Researcher: The target is CowN, a cyanobacterial protein that sustains nitrogen fixation, and the binder is a nanobody, numbered sequentially along its chain.

Target: MSQQNINRYISFEGTDCEEKSCRIIDYIKQYIENPPHPSRWSNYFRDKLESSLALGQDELFVVCSQMNNVRSLFREYKNTEALNLLEQVEEDCC

Starting nanobody: QVQLVESGGGLVQAGGSLRLSCAASGSIERIRVIGWYRQAPGKQRELVAAITRKGRTAYADSVKGRFTLSRDNAKNTVYLQMNSLKPEDTAVYYCNVESENDYWGQGTQVTVSS

This is the structural model for those sequences.
Amino acid sequence: MSQQNINRYISFEGTDCEEKSCRIIDYIKQYIENPPHPSRWSNYFRDKLESSLALGQDELFVVCSQMNNVRSLFREYKNTEALNLLEQVEEDCC
Amino acid sequence: QVQLVESGGGLVQAGGSLRLSCAASGSIERIRVIGWYRQAPGKQRELVAAITRKGRTAYADSVKGRFTLSRDNAKNTVYLQMNSLKPEDTAVYYCNVESENDYWGQGTQVTVSS
């Protein structure tokens, strides 16, 4: 067995874009299903996630294409953990 | 607001190749994701391929291994190389960026004859 097999395994730990994007979408879904208060952003994303599925867009596509709106949603609900994750995705994956 | 214009479509026999271009009115270096979509008559528009600013690509299962996205930041253009074309690839092809509104350009027609 060559050292290259071990090195290829290590590369996944540097960029978890699919997993991070799924986590971002999970935060959005929580705000769609149980909004802490009424919000135009939670209503917007309810429709947007449905249309994105119809177009075949995956989680990373949605997060990258909707970055500013996702940021506005997370700022409105003051979710600092989600905001930090969002900035990692923008910097590393989009 | 960057505008995108599609070109490169045409008529080709099955098994043939075409390269579509998505030319931007400005720099594409800041555009987070660009997608190629297609719409055949009587069908819904579907995402076929996408590329992020960091170069990550994704493809619909129906085109994996046959279509390849690339971007040329110096030319502000994204290319869709379509190989091993099949009649079911016949559609109007569109490129688009993130948008809240559903503005779509004219697209470029790809017709694959059997």

Where does it sit?

Modeller: On a mostly helical patch of CowN that includes Leu60, Phe61 and Cys64, bordered by the Gly56 to Asp58 loop and the acidic chain end, Glu90 to Cys94. Every structure and outcome here is computed, and none comes from a binding measurement.

Researcher: What do Arg32Tyr in CDR1 and Arg56Ile in CDR2 do together?

Modeller: Predicted affinity rises, and this design becomes the template, the basis for further substitutions. Arg32 formed a salt bridge with target Glu90 and a hydrogen bond to Asn68, but lay near the like-charged Arg71. Tyrosine keeps the packing on Cys64, Met67 and Cys94 and hydrogen-bonds to Glu90 without carrying a charge. Ile56 retains arginine's contacts with target Cys17 and Leu60 and adds Cys93. Both plausibly suit these nonpolar surfaces, but neither can be credited separately.

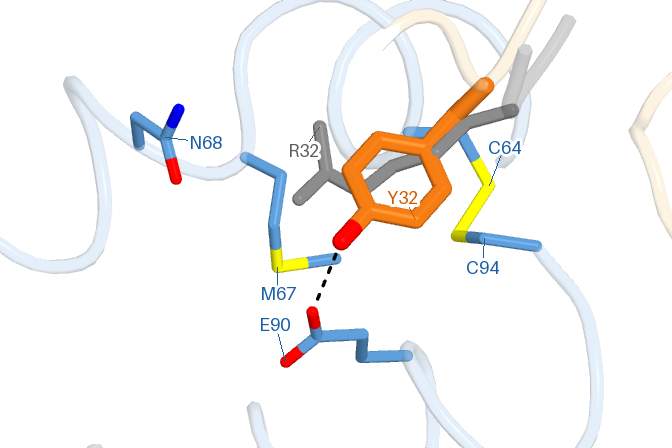
Arg32Tyr beside target Cys64, Met67, Glu90 and Cys94, with the old side chain gray, the new one orange and target residues blue. Throughout, dashed lines are the polar contacts of just the one model drawn; some don't hold up in repeat predictions, and the text doesn't count them.

Researcher: What about Thr52Ile in CDR2?

Modeller: Predicted affinity falls sharply. Threonine hydrogen-bonds to the backbone of target Cys93 and rests against Phe61 and Cys94. Isoleucine has no hydroxyl for that bond and lies against Leu60, Phe61 and Cys64 in a shifted pose. The nanobody's Tyr37 also loses its hydrogen bond to target Gln57.

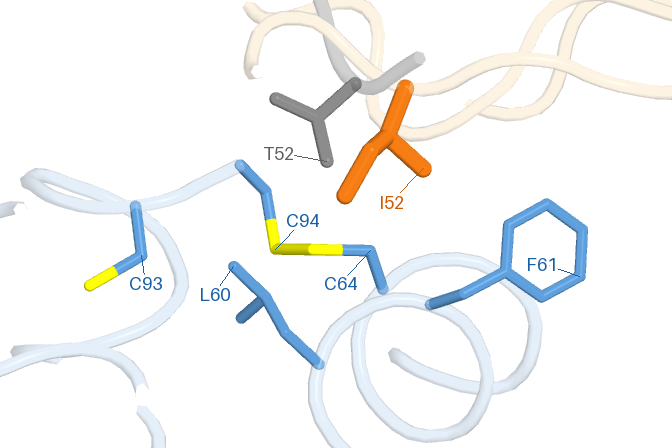
Thr52Ile with target Leu60, Phe61, Cys64, Cys93 and Cys94.

Researcher: And its neighbour, with Ile51Tyr?

Modeller: That design is expected to be a much weaker binder. Ile51 only grazes target Phe61, and with tyrosine no reliable pose emerges. This position usually faces the nanobody's core, so the ring may disturb the support for CDR2.

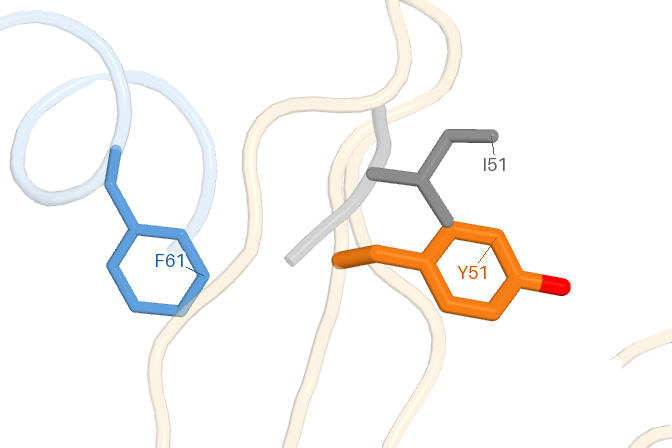
Ile51Tyr near target Phe61.

Researcher: How does Ile56Ser fare?

Modeller: Predicted affinity falls a long way. Isoleucine covers target Cys17, Leu60 and Cys93, whereas the small, polar serine makes no lasting contact. The nanobody's Thr52 also loses its bond to the Cys93 backbone, so nonpolar bulk here may steady the neighbouring interaction.

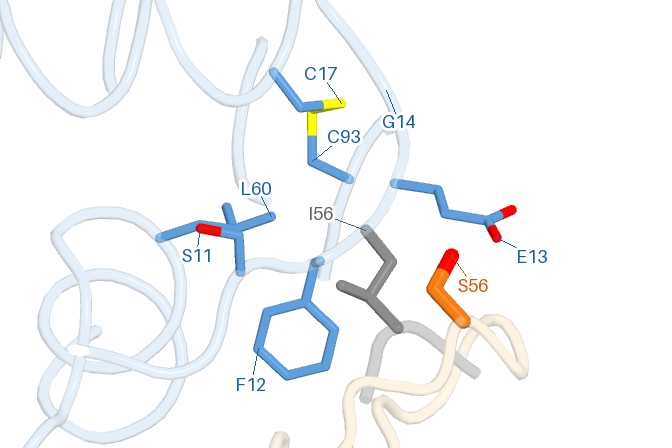
Ile56Ser with target Cys17, Leu60, Cys93 and the stretch from Ser11 to Gly14.

Researcher: What happens with Arg53Thr, also in CDR2?

Modeller: A much weaker binder is expected. Either residue just brushes target Cys94, so the local contacts don't explain it. Elsewhere, the nanobody's Tyr32 leaves Cys94 and its Glu98 loses a salt bridge to target Lys48, suggesting an indirect effect.

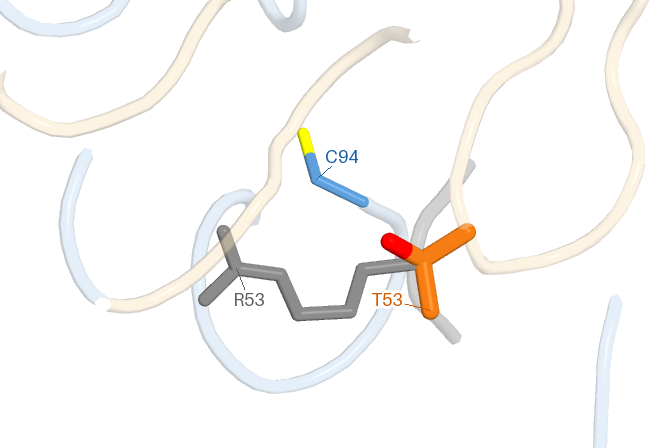
Arg53Thr near target Cys94.

Researcher: Back in CDR1, what does Val33Phe do?

Modeller: Predicted affinity falls steeply. Valine nestles against target Phe61, Cys64 and Ser65, and the phenylalanine design finds no dependable pose. The ring is probably too large for the space against that helix.

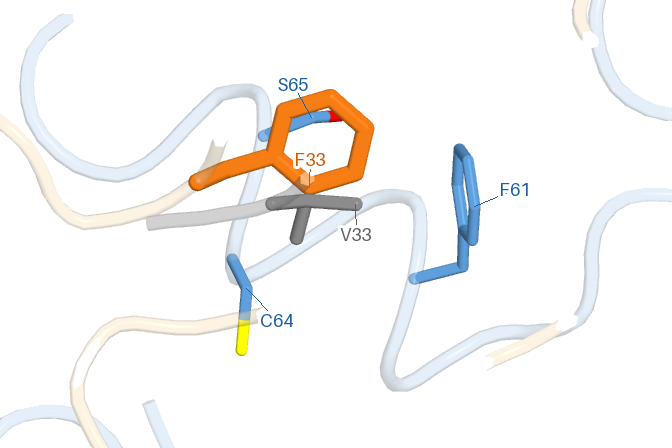
Val33Phe with target Phe61, Cys64 and Ser65.

Researcher: And Thr52Asp?

Modeller: It is expected to be a far weaker binder, and its placement is uncertain. Aspartate cannot donate the hydrogen bond that threonine offers the target's Cys93 backbone, and it would bring negative charge close to an acidic chain end.

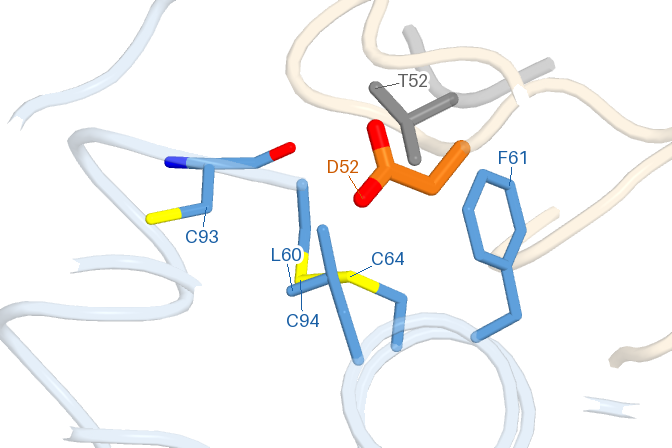
Thr52Asp laid onto the earlier design's pose, with target Leu60, Phe61, Cys64, Cys93 and Cys94.

Researcher: How does Tyr32Trp compare with the template?

Modeller: Predicted affinity falls. Tryptophan packs against the same target residues, Cys64, Met67, Glu90 and Cys94, and still hydrogen-bonds to Glu90. The contacts give no reason for the loss, though the larger ring may fit less comfortably.

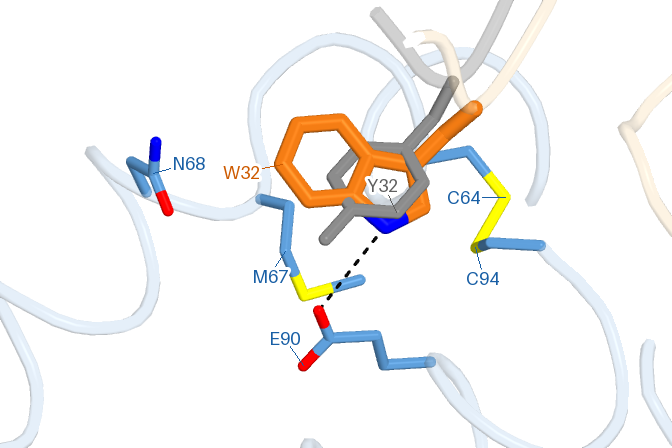
Tyr32Trp with target Cys64, Met67, Asn68, Glu90 and Cys94.

Researcher: What comes of Ala50Phe in CDR2?

Modeller: The design is expected to be a stronger binder, and it takes over as the template. Alanine reaches only target Phe61, while phenylalanine spreads across Asp58, Leu60 and Phe61. The ring probably fills spare room over a hydrophobic surface.

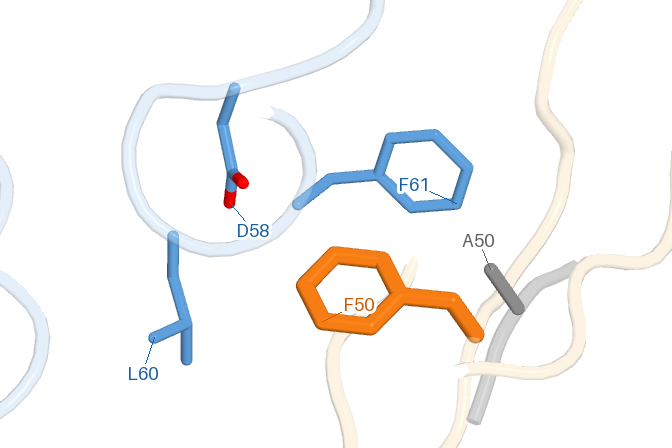
Ala50Phe with target Asp58, Leu60 and Phe61.

Researcher: What about Lys54Met, further along that loop?

Modeller: Predicted affinity falls. Methionine preserves the packing on target Asp92, Cys93 and Cys94 and the backbone-to-backbone bond with Cys94. It lacks lysine's amino group, however, so the hydrogen bond to the Glu91 backbone goes, along with a positive charge that probably suits this acidic stretch.

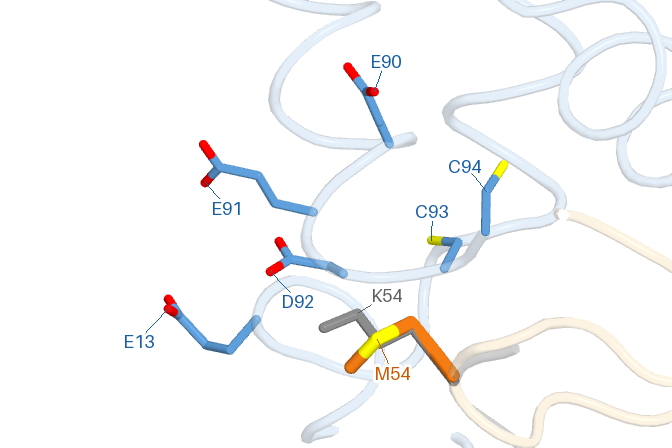
Lys54Met with target Glu13 and Glu90 to Cys94.

Researcher: And Lys54Glu?

Modeller: A far weaker binder is predicted, with no trustworthy pose. Glutamate cannot supply lysine's hydrogen bond, and it would probably be repelled by target Glu90, Glu91 and Asp92. Reversing the charge appears to cost more than removing it.

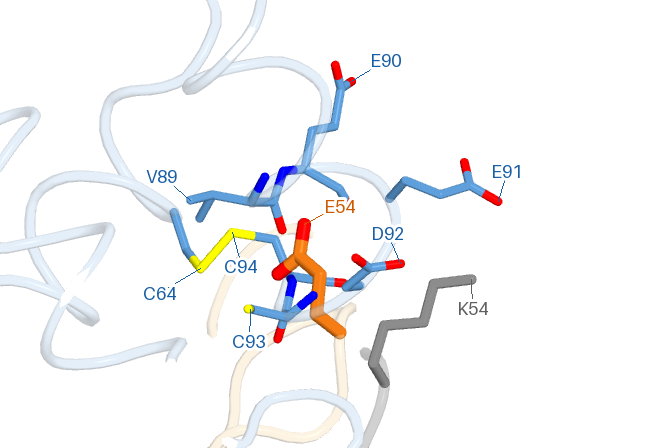
Lys54Glu laid onto the earlier design's pose, with target Cys64 and Val89 to Cys94.

Researcher: What does Val33Met give?

Modeller: This design is expected to be a weaker binder. Methionine meets target Phe61, Cys64 and Ser65 just as valine does, and the nanobody's Tyr37 even gains contact with Phe61. That leaves the loss unexplained, although a long, flexible chain may fit less well than a compact one.

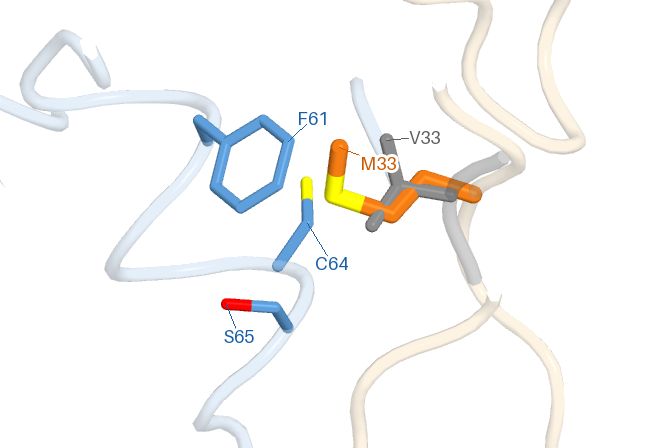
Val33Met with target Phe61, Cys64 and Ser65.

Researcher: How about Gly35Phe in CDR1 together with Phe50Lys?

Modeller: Predicted affinity falls heavily, and no convincing pose remains. Gly35 scarcely reaches target Phe61, but a ring there could crowd the interface. Lysine at 50 replaces the aromatic cover over target Leu60 and Phe61 with a charged chain. Either or both could be responsible.

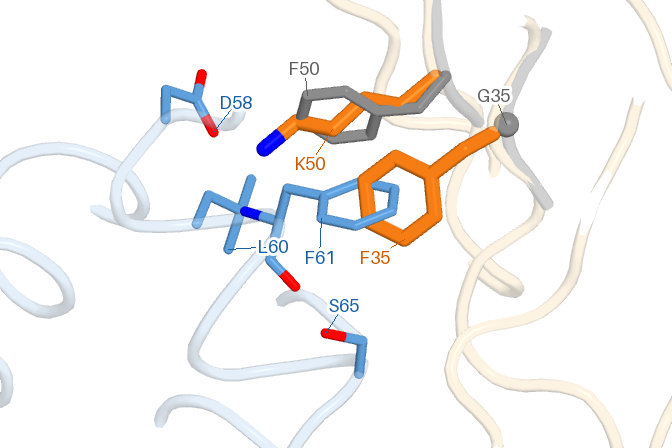
Gly35Phe and Phe50Lys laid onto the earlier design's pose, with target Asp58, Leu60, Phe61 and Ser65.

Researcher: And Val33Thr?

Modeller: Here predicted affinity falls. Threonine has nearly valine's shape and keeps target Phe61 and Cys64, but loses Ser65 and gains no hydrogen bond for its hydroxyl. Taken with phenylalanine and methionine, this suggests the position needs to be both compact and nonpolar.

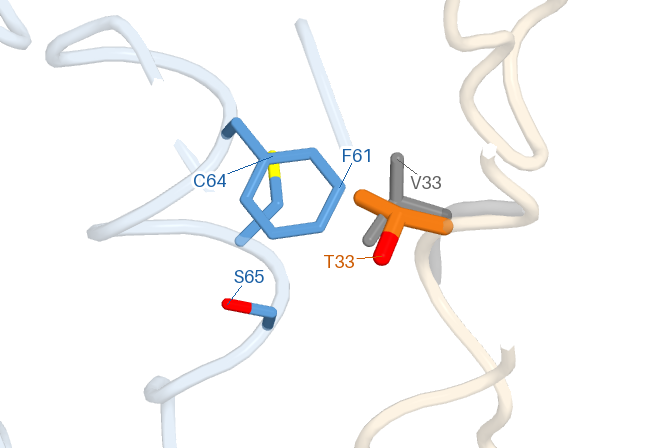
Val33Thr with target Phe61, Cys64 and Ser65.

Researcher: In CDR3, what is the effect of Ser99Pro?

Modeller: Predicted affinity is essentially unchanged, so the template keeps serine, which lies at the fringe of target Ser65 and Gln66. Proline reaches Phe61 in a shifted pose, but the nanobody's Tyr37 loses target Leu55 and its Leu47 loses Gly56 and Phe61. The gain and losses may cancel.

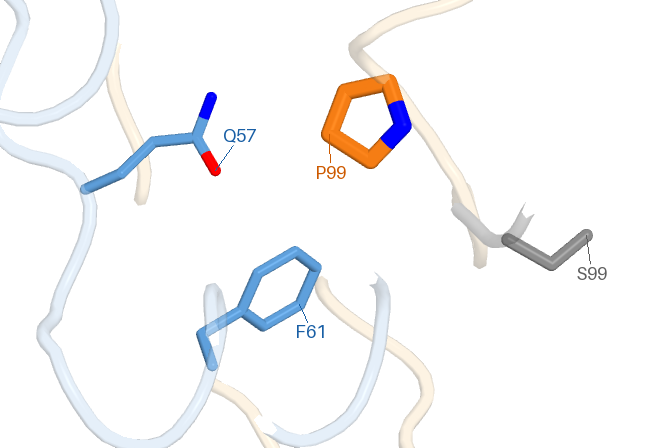
Ser99Pro with target Gln57 and Phe61, the old binder laid onto the new pose.

Researcher: What about Arg30Tyr in CDR1?

Modeller: The design is expected to bind about as well as the template, which retains arginine. Neither side chain holds a persistent contact with CowN, which probably explains the indifference.

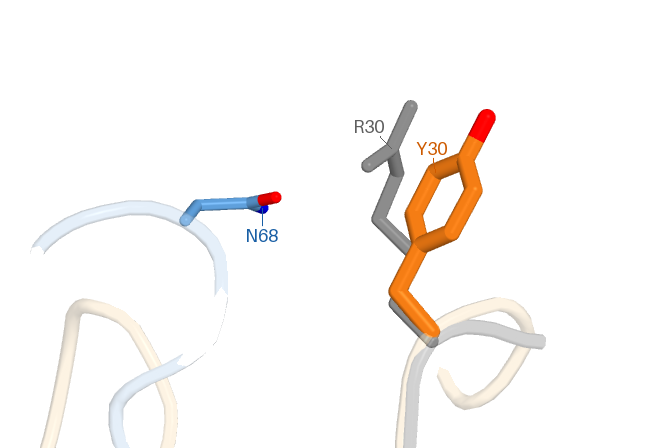
Arg30Tyr near target Asn68.

Researcher: What does Ala58Lys in CDR2 do?

Modeller: Predicted affinity rises, making this the new template. Alanine hardly reaches the target's Asp58, while lysine forms salt bridges with both that residue and Glu18. Its length and positive charge appear well matched to this acidic edge of the site.

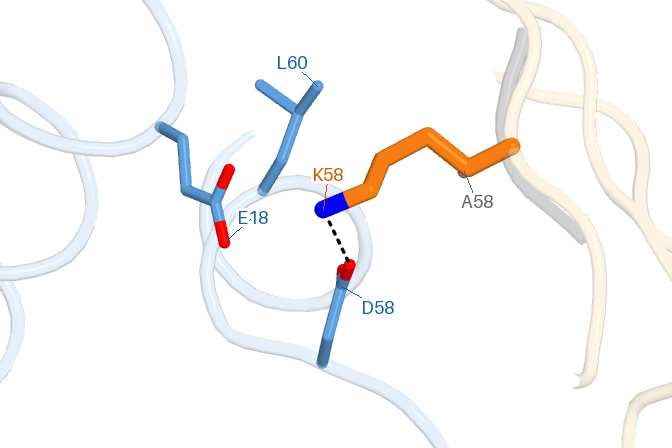
Ala58Lys with target Glu18, Asp58 and Leu60.

Researcher: And Phe50Ala combined with Lys54Ala?

Modeller: That is expected to be a weaker binder. The nanobody's Ala50 keeps only target Phe61, giving up Asp58 and Leu60. Its Ala54 retains Cys93 and a backbone bond with Cys94, but loses Asp92 and the hydrogen bond to Glu91. The new salt bridge to target Glu18 also disappears. The earlier single substitutions suggest both positions matter, but their shares can't be separated here.

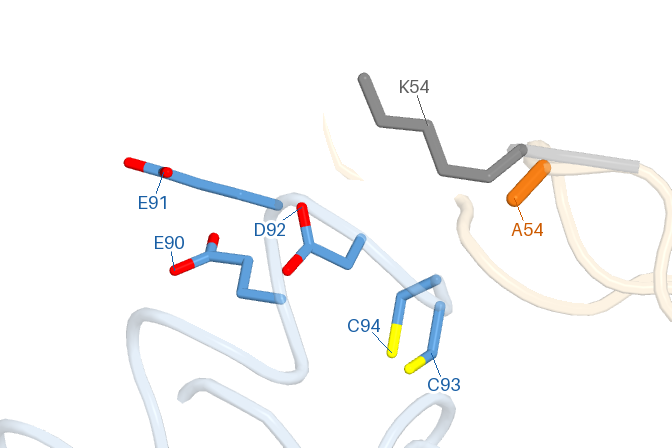
Lys54Ala with target Glu90 to Cys94.

Researcher: What does Thr52Ile do on the current template?

Modeller: Predicted affinity falls, though less severely than before. Isoleucine packs against target Leu60, Cys64 and Cys94 but again forfeits the bond to the Cys93 backbone. The nanobody's Phe50 also loses target Leu60, and its Ile56 loses Cys17. Extra nonpolar contact apparently does not make up for the hydroxyl.

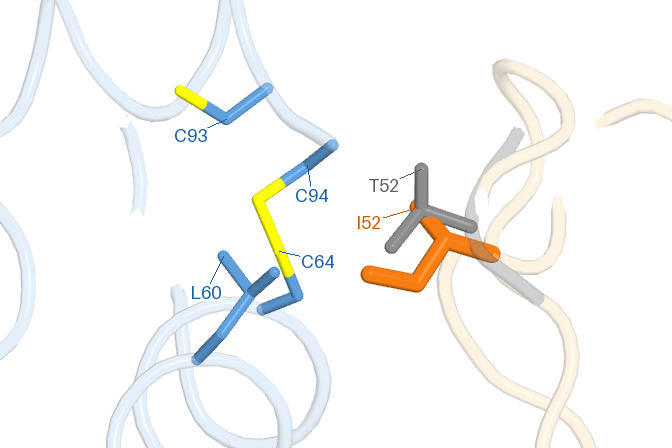
Thr52Ile with target Leu60, Cys64, Cys93 and Cys94.

Researcher: Which design is best overall?

Modeller: The one carrying Arg32Tyr, Ala50Phe, Arg56Ile and Ala58Lys. It is expected to be a much stronger binder than the starting nanobody, and its interface is predicted with confidence.

Final nanobody: QVQLVESGGGLVQAGGSLRLSCAASGSIERIYVIGWYRQAPGKQRELVAFITRKGITKYADSVKGRFTLSRDNAKNTVYLQMNSLKPEDTAVYYCNVESENDYWGQGTQVTVSS

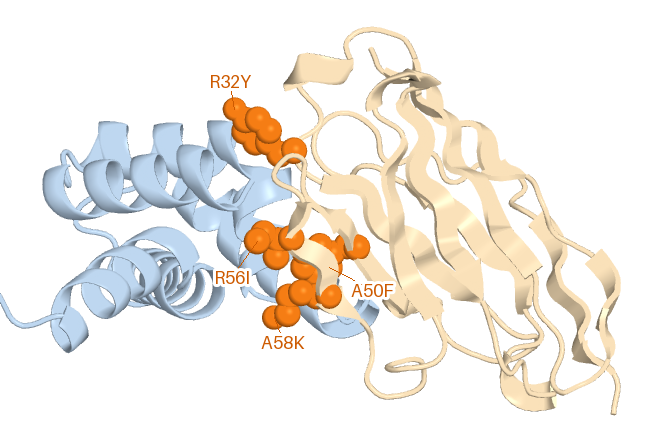
The whole final complex, with the target pale blue, the binder pale orange and side chains that differ from the start as orange spheres.

Researcher: So what does CowN want from a binder?

Modeller: The predictions favor a closely fitted nonpolar centre over target Leu60, Phe61 and Cys64, with polar partners around it. On the nanobody, that means compact valine at 33, an aromatic ring at 50, nonpolar bulk at 56, and tyrosine in preference to tryptophan at 32.

They also favor threonine at 52 and lysine at 54 to hydrogen-bond with the backbone of CowN's chain end, and lysine at 58 to pair with target Glu18 and Asp58. The nanobody's Tyr37, Arg45 and Leu47 hold the region around target Leu55, and its Glu98 pairs with target Lys48, though none of these is varied.

They disfavor negative charge at nanobody positions 52 and 54, loss of the hydroxyl at 52, a larger or more polar residue at 33, and a small polar one at 56. Ile51 and Arg53 look best kept, despite how little they touch the target.